Engineer: This site mixes methionines and aromatic rings with acidic and basic side chains, mostly on helices. How does a minibinder cover the greasy parts while satisfying the charges?

The target is a Bacteroidota protein annotated as viral A-type inclusion protein: MKSLFFPLAMVLLMACGNSGQQSASDTGDGPKTKADSLLQEVIDGHDVAMPKMKKLERLMKESSSAIDSLGKLPAADQKQNAALKTNLEAVLNELRGADKAMHEWMNGFKYDSLQNNEPERIKYLEDQKTKVNQMKDAVLSSISKAEGVLGSK

The starting binder has 89 residues: EIKKEFIKFLKEKAKKKKMSEEEKRVYNFKLAYYLFRYYNEYGGYYFDDDDDDDDDDDEKTYRRIKRIIRRIVNSNSDSALYALLRKIQ

The predicted pose of the binder on its target:
């Protein structure tokens, strides 16, 4: 029997929902299926990153502007700031990669194509949970690194 | 650009005549994404214009957008979505 799933499902909800303070924002209308729970976990992972995309876009602009400003300095000052410019270029590339990852994940998420095959829906959603969390981590990591390089808090 | 993709998304969904409840849930999810990204790019012109370091406001804005979309889709009215498409073109 699946009595193990009640404790495991509560732990999974705590791991996915409580880290984001996820509450009954999108309520189901009956007992949750495994696919319903997985879909909510996938959406919750996306929703951790989504509000931060405005900050990510701002940091891309700030990094790009800082790189441009360093390129206009006299040669001695450019040499003195070469490591900073390299770090700014690295975080700008990571920010762009995270923005692309969010965009590509949104375009690739095609849940509705598996509606009539429950085992394949579950397999797809488990795969998408991994992918959305990788995208989320890229967004959060790129922001943290850019704030460190730019001196933002 | 997000505007072009948002318009493409809305036109593709306008061709779909019927969605299951699960399809509606994913559609609402993607609509919230596009509305939030569009609001961040264009909506700031009309409201606050000095808004650095307002992560709490961004989270509240995203939750508000999700709530509004849920109400519109639960009403089964596509007229609000077509009006939005005309507005952002």
């Amino acid at each position: 029997m699946k009595s193990l799933f009640f404790p495991l499902a509560m732990v999974l909800l705590m791991a996915c929902g409580n880290s984001g303070q996820q509450s009954a924002s999108d309520t189901g209308d009956g007992p949750k299926t495994k696919a319903d729970s997985l879909l909510q976990e996938v959406i919750d992972g996306h929703d951790v990153a989504m509000p931060k995309m405005k900050k990510l876009e701002r940091l891309m602009k700030e990094s790009s502007s800082a790189i441009d400003s360093l390129g206009k300095l006299p040669a001695a000052d450019q040499k003195q700031n070469a490591a900073l410019k390299t770090n700014l270029e690295a975080v700008l590339n990571e920010l762009r990669g995270a923005d692309k990852a969010m965009h590509e994940w949104m375009n690739g998420f095609k849940y509705d194509s598996l509606q009539n095959n429950e085992p394949e829906r579950i397999k797809y959603l488990e795969d998408q949970k991994t992918k959305v969390n990788q995208m989320k981590d890229a967004v959060l990591s790129s922001i943290s690194k850019a704030e460190g390089v730019l001196g933002s808090k | 650009e997000i505007k072009k993709e948002f318009i493409k998304f809305l036109k593709e969904k306008a061709k779909k005549k019927k969605m299951s409840e699960e399809e509606k849930r994913v559609y609402n999810f993607k609509l919230a994404y596009y509305l939030f990204r569009y609001y961040n790019e264009y909506g700031g012109y009309y409201f606050d214009d000095d808004d650095d370091d307002d992560d709490d406001d961004d989270e509240k804005t995203y939750r508000r957008i999700k709530r509004i979309i849920r109400r519109i889709v639960n009403s089964n009215s596509d007229s609000a979505l077509y009006a939005l498409l005309r507005k952002i073109q």

Analyst: Every structure and binding effect here is computed, and none is measured. I mark the target's residues as such; all others are the binder's.

Engineer: What about F29R with K30W? F29 lies against target I43, H46, W105, M106 and F109, while K30 touches target M106 and hydrogen-bonds to the backbone there and at F109.

Analyst: Computed binding drops sharply, and no reliable pose emerges. Burying a charge and losing lysine's hydrogen bonds could each be costly. The starting design remains the incumbent.

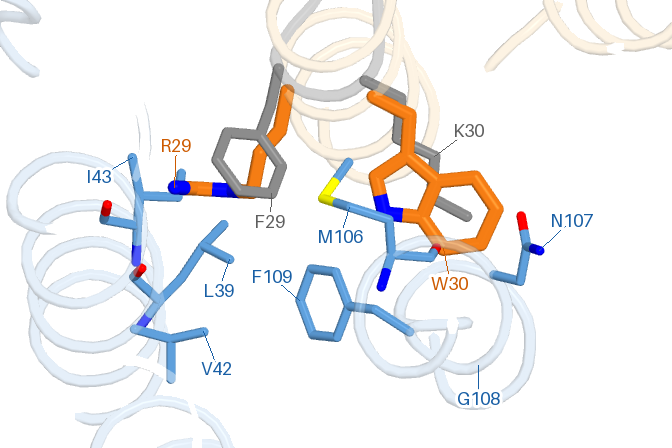
F29R and K30W on the earlier pose near target I43, M106 and F109, with old side chains gray, new ones orange and target residues blue. Only one of the repeated predictions is pictured each time, with dashes for its possible hydrogen bonds; the text follows the consensus of the predictions, so the two can differ.

Engineer: And E22Q, N40K and A80G? E22 pairs with target R121 and hydrogen-bonds to target Y111, but sits near target D36. N40 touches target K54; A80 has no lasting contact.

Analyst: They are predicted to diminish binding and are dropped. The pose is uncertain, so blame is hard to place, though glycine may weaken helix 4.

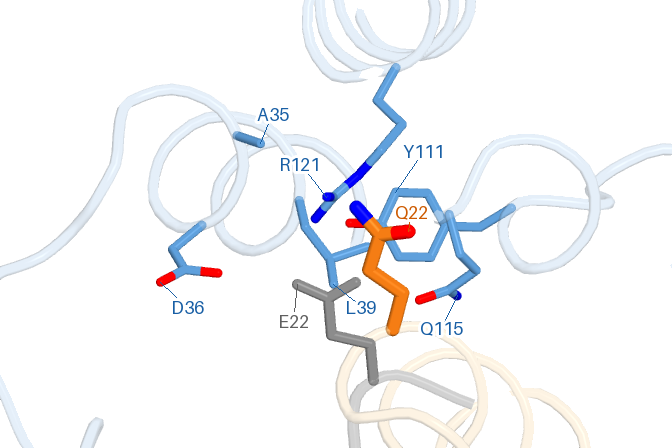
E22Q on the earlier pose, near target D36, Y111 and R121.

Engineer: K16R and Y45P are loop replacements. K16 forms a salt bridge with target D112, and Y45 has no steady partner.

Analyst: Computed binding goes up, giving a new incumbent. Neither new residue holds a contact, but the pose shifts and N40 gains a hydrogen bond to target E57. The benefit may be indirect.

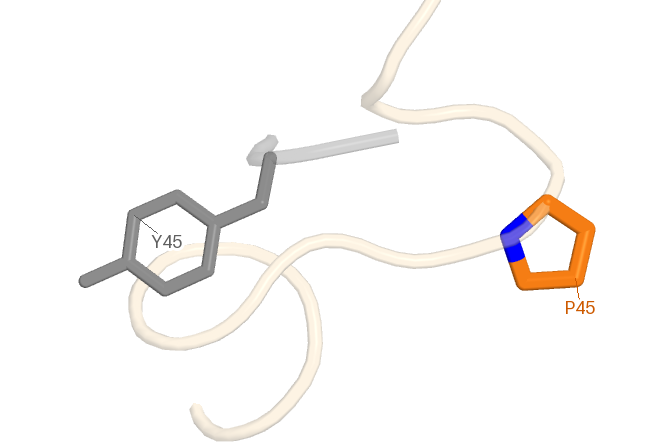
Y45P, with the old binder laid onto the new pose and no target residue close enough to draw.

Engineer: In helix 3, D58 pairs with target K54, and R70 with target D26. What do D58M and R70K do?

Analyst: They boost predicted binding and are kept. Both salt bridges go: K70 only grazes target S25, while M58 rests on target P51 and K54. Covering proline and lysine's hydrocarbon stem may outweigh the lost charge pairs.

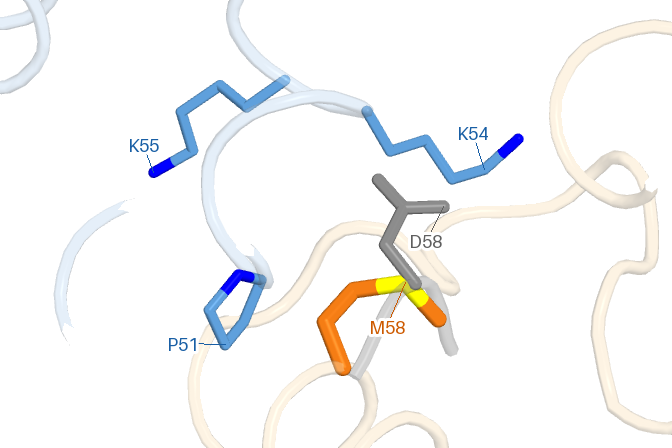
D58M beside target P51, K54 and K55.

Engineer: Suppose E22Q comes with F29L, both in helix 2? E22 still lies between target D36 and R121, and F29 in the patch around target W105.

Analyst: Computed binding rises, and both are carried forward. Q22 hydrogen-bonds to target D36, replacing a likely repulsion, though the salt bridge goes. L29 keeps all of phenylalanine's partners, so this patch apparently needs no ring. Their separate shares are unknown.

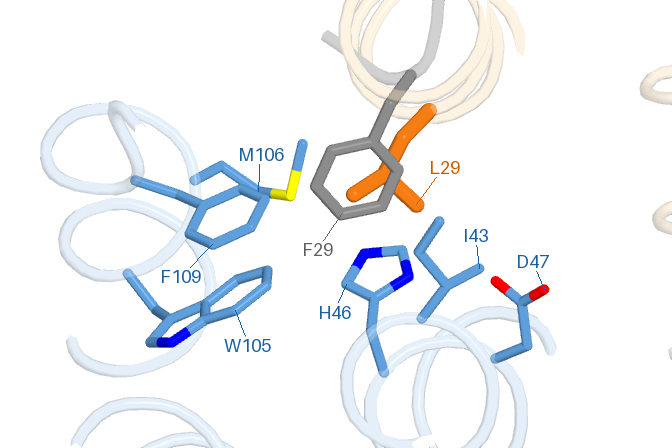
F29L among target I43, H46, W105, M106 and F109.

Engineer: How about Y27I and Y42Q? Neither tyrosine steadily touches the target.

Analyst: Computed binding goes down, so the incumbent stays. I27 reaches target Y111 and Q42 brushes target F5, but the pose moves, and E5 loses its hydrogen bond to target H103. Perhaps a lost ring was supporting the binder's fold.

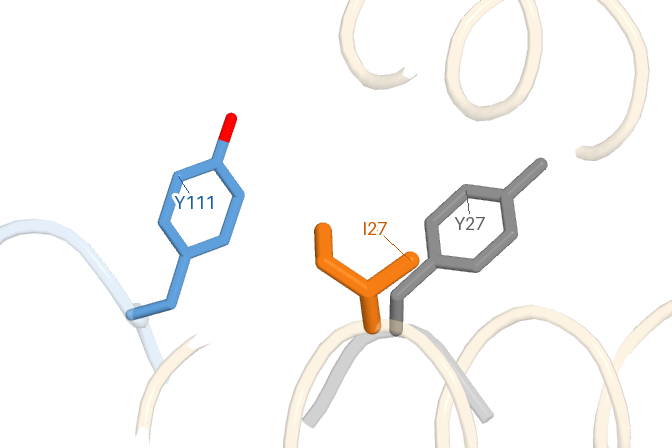
Y27I next to target Y111.

Engineer: Q22K and E59M? Q22 contacts target D36 and Y111, and E59 lies on target P51.

Analyst: Predicted binding holds level, and neither is adopted. K22 pairs with target D36 but approaches target R121, plausibly trading one repulsion for another. M59 simply keeps the proline contact.

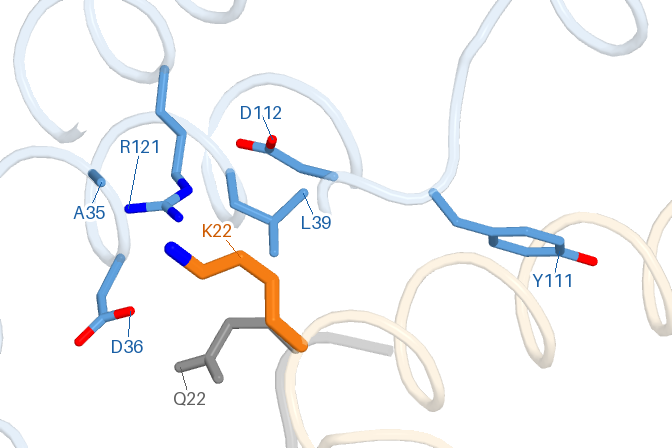
Q22K near target D36, Y111 and R121.

Engineer: Take K13V, E21K and D51N. Only E21 has steady contacts, against target T27 and the like-charged target D26.

Analyst: The trio is predicted to boost binding and joins the incumbent. K21 hydrogen-bonds to the backbone of target D29, N51 skims target R58, and V13 stays clear. Relieving acid-acid repulsion may help, though no replacement is isolated.

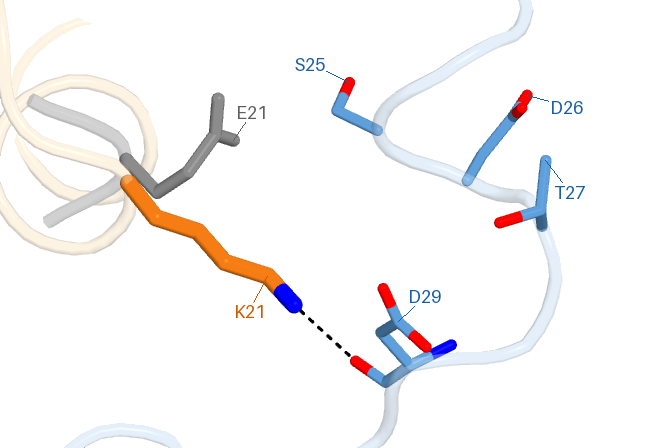
E21K near target D26, T27 and D29.

Engineer: What of F36N and L84V? F36 covers target M50 and P51, while L84, in helix 4, has no regular target contact.

Analyst: Computed binding plunges, leaving no trustworthy pose, and both are discarded. Small, polar asparagine probably covers that greasy surface poorly, though valine could also unsettle the helix.

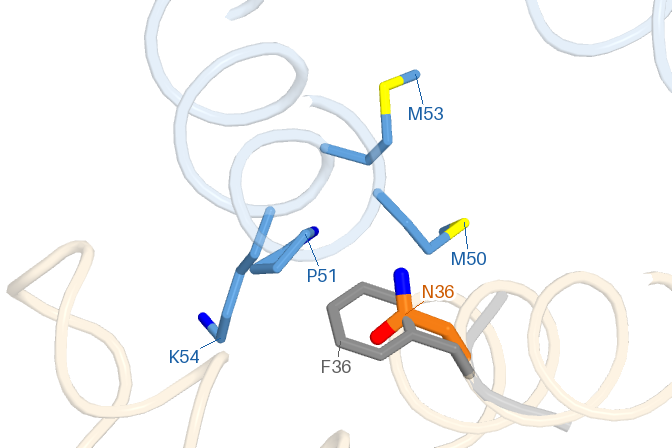
F36N on the earlier pose, beside target M50 and P51.

Engineer: Y38D and R71Q? The old residues only brush target L8 and M14, respectively.

Analyst: They are predicted to diminish binding greatly, so the incumbent stands. Neither newcomer holds a contact, and the shifted pose loses the N40 bond to target E57 and D53's packing on target K54 and K55. That hardly explains so large a fall; aspartate may destabilize helix 2.

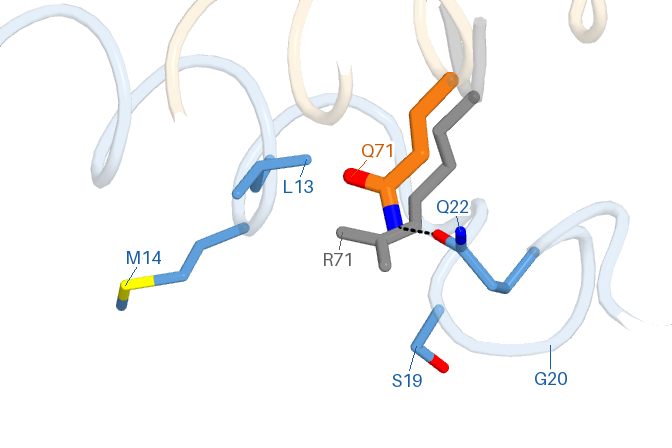
R71Q near target L13, M14 and S19.

Engineer: Now pair Y27I with D52N. In the incumbent, Y27 grazes target D112, and loop residue D52 grazes target K54.

Analyst: Up goes computed binding, and this becomes the incumbent. I27 meets target Y111, as do F9 and R16, while N52 makes a backbone hydrogen bond with target K54. Enclosing that tyrosine may help, but I27 also touched it in a weaker design, so context seems to matter.

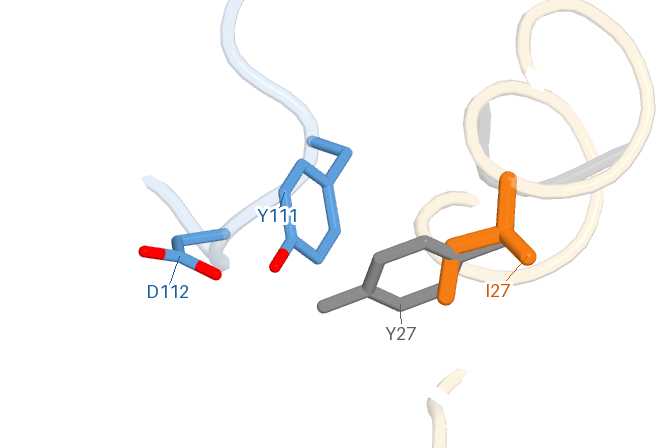
Y27I beside target Y111 and D112.

Engineer: Y39L, N40K and Y82R? N40 touches target K54 and hydrogen-bonds to target E57; neither tyrosine has a steady partner.

Analyst: Predicted binding falls, and none is kept. K40 forms a salt bridge with target E57 and L39 meets target L4, while R82 stays clear. However, F36 slips off target P51 and Y33 off target H103, which may cost more.

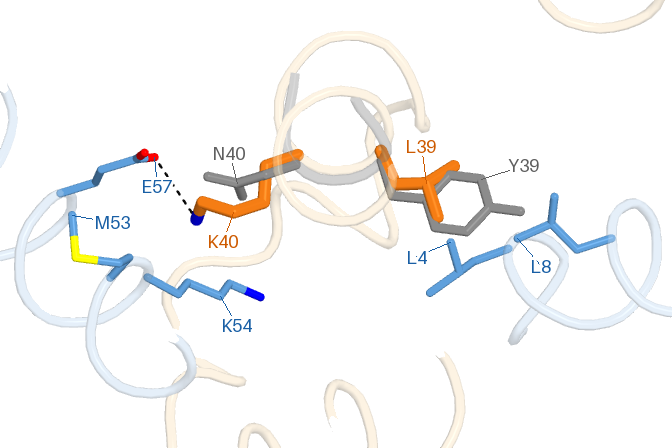
N40K and Y39L near target L4, K54 and E57, with the old binder laid onto the new pose.

Engineer: And N40K with V26I instead? N40 has those same partners, and V26 sits against target L39, F109 and Y111.

Analyst: Computed binding is about unchanged, as the incumbent remains. I26 keeps valine's partners and K40 again pairs with target E57, but hydrogen bonds to target H103 and N107 disappear. Lysine looks tolerable, which casts suspicion on its earlier companions.

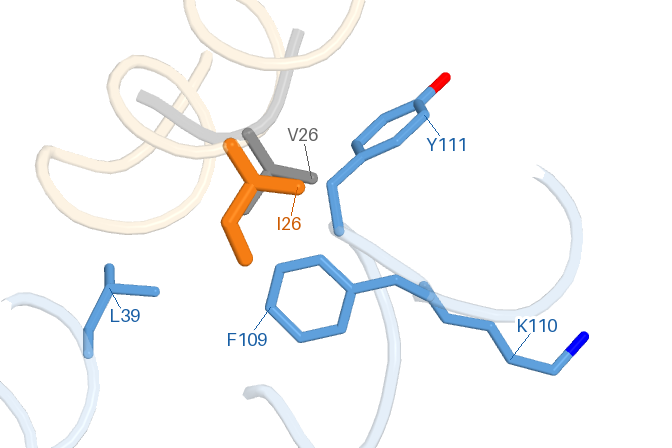
V26I against target L39, F109 and Y111.

Engineer: Consider R37M and N52D. R37 touches target M50 and bridges target E57 and D99; N52 has its backbone bond to target K54.

Analyst: Predicted binding hardly moves, so neither is taken up. Those polar links vanish, while M37 nestles against target M50 and M53. Hydrophobic contact may compensate.

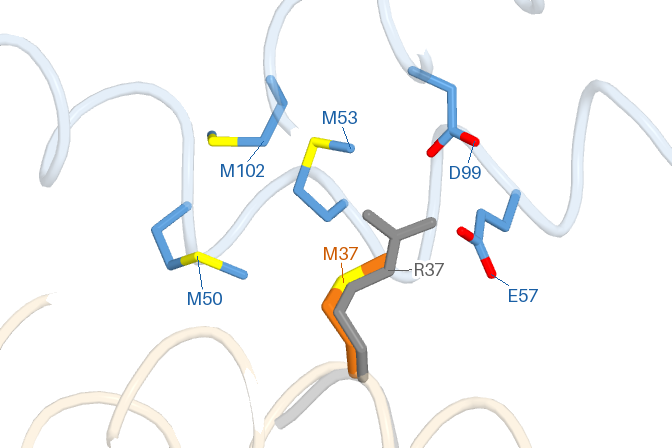
R37M among target M50, M53, E57 and D99.

Engineer: D50P and N76E? Both are in loops, with only D50 glancing off target K54.

Analyst: They leave computed binding where it is, and the incumbent too. P50 is just as marginal and E76 finds no partner, so little seems to depend on either.

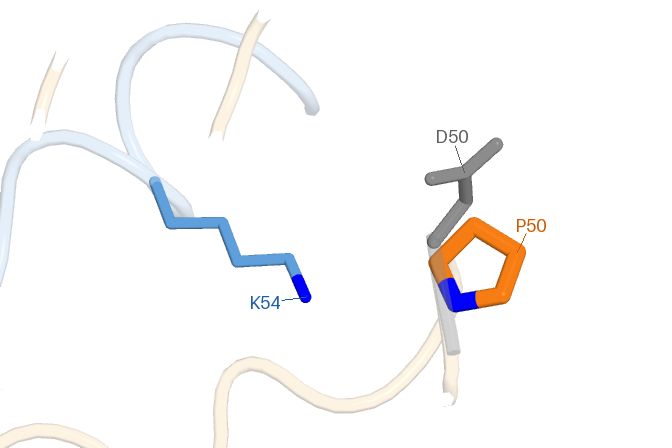
D50P near target K54, with the old binder laid onto the new pose.

Engineer: What about E23Y and D49Y? E23 lies against target D112, and D49 has a backbone hydrogen bond with target K54.

Analyst: There is no clear change in predicted binding, and both are set aside. Y23 keeps its neighbour, but Y49 loses the bond. Q22 replaces F9 and R16 on target Y111, so the rings seem only to reshuffle contacts.

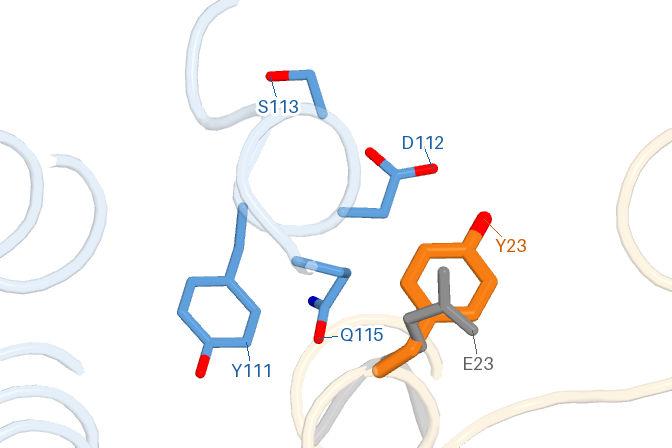
E23Y near target Y111, D112 and Q115.

Engineer: V26I with D49N and D56E? V26 touches target L39, F109 and Y111, D49 bonds to target K54, and D56 has no steady contact.

Analyst: Computed binding stays similar, and the incumbent holds. I26 adds target K110, while N49 and E56 lack lasting partners. The extra carbon apparently fits without an evident gain.

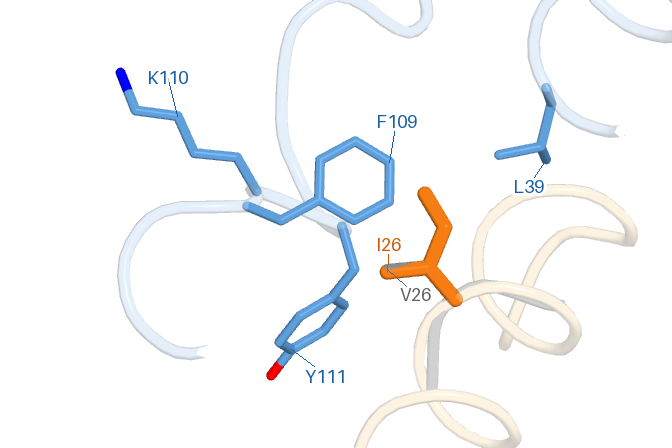
V26I near target L39, F109, K110 and Y111, with the old binder laid onto the new pose.

Engineer: R16F and D49E? R16 now lies on target Y111 and pairs with target D112, while D49 has that backbone bond to target K54.

Analyst: Predicted binding is much the same, so neither is retained. F16 keeps the tyrosine contact without the salt bridge, and E49 keeps the backbone bond. That charge pair looks dispensable.

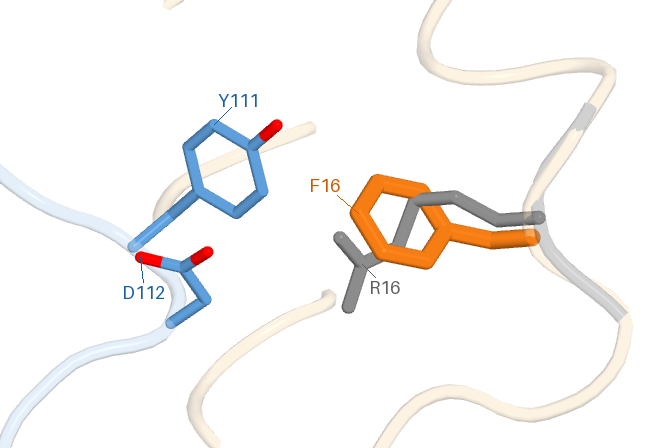
R16F beside target Y111 and D112.

Engineer: Which design comes out best?

Analyst: The incumbent that gained Y27I and D52N. It also carries K13V, K16R, E21K, E22Q, F29L, Y45P, D51N, D58M and R70K. Its modelled interface is confident, and its computed binding is far above the start.

Its sequence is: EIKKEFIKFLKEVAKRKKMSKQEKRVINLKLAYYLFRYYNEYGGPYFDDDNNDDDDDMEKTYRRIKRIIKRIVNSNSDSALYALLRKIQ

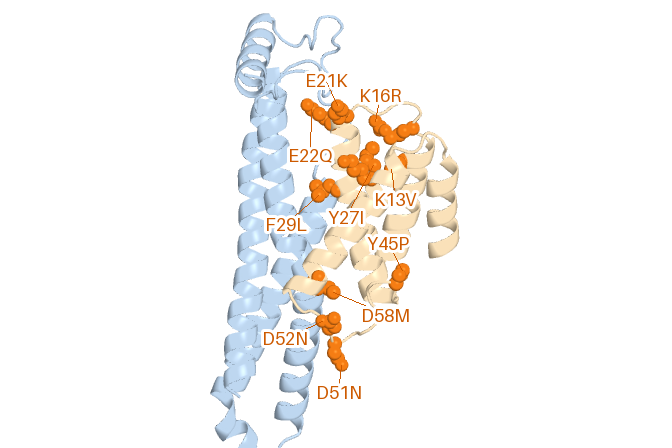
The whole final complex, target pale blue and binder pale orange, with side chains that differ from the start as orange spheres.

Engineer: So what does this target want?

Analyst: The predictions favor a hydrophobic face on helix 2: leucine or phenylalanine at 29 against target I43, W105 and F109, valine or isoleucine at 26, and aromatics at 33 and 36 over target M50. I27 helps enclose target Y111, while M58 and Y62 cover target P51.

Around that core, the favored design has K30 reaching the target's backbone, neutral Q22 between opposite charges, and K21 near an acidic stretch. Positions 16, 37, 40 and 49 look more permissive, and extra salt bridges bring no dependable predicted gain.

Avoid charge at 29, bulk at 30, small polar residues at 36, and casual replacement of the tyrosines at 38, 39 and 42. Because replacements came in groups, each of these warnings is an inference.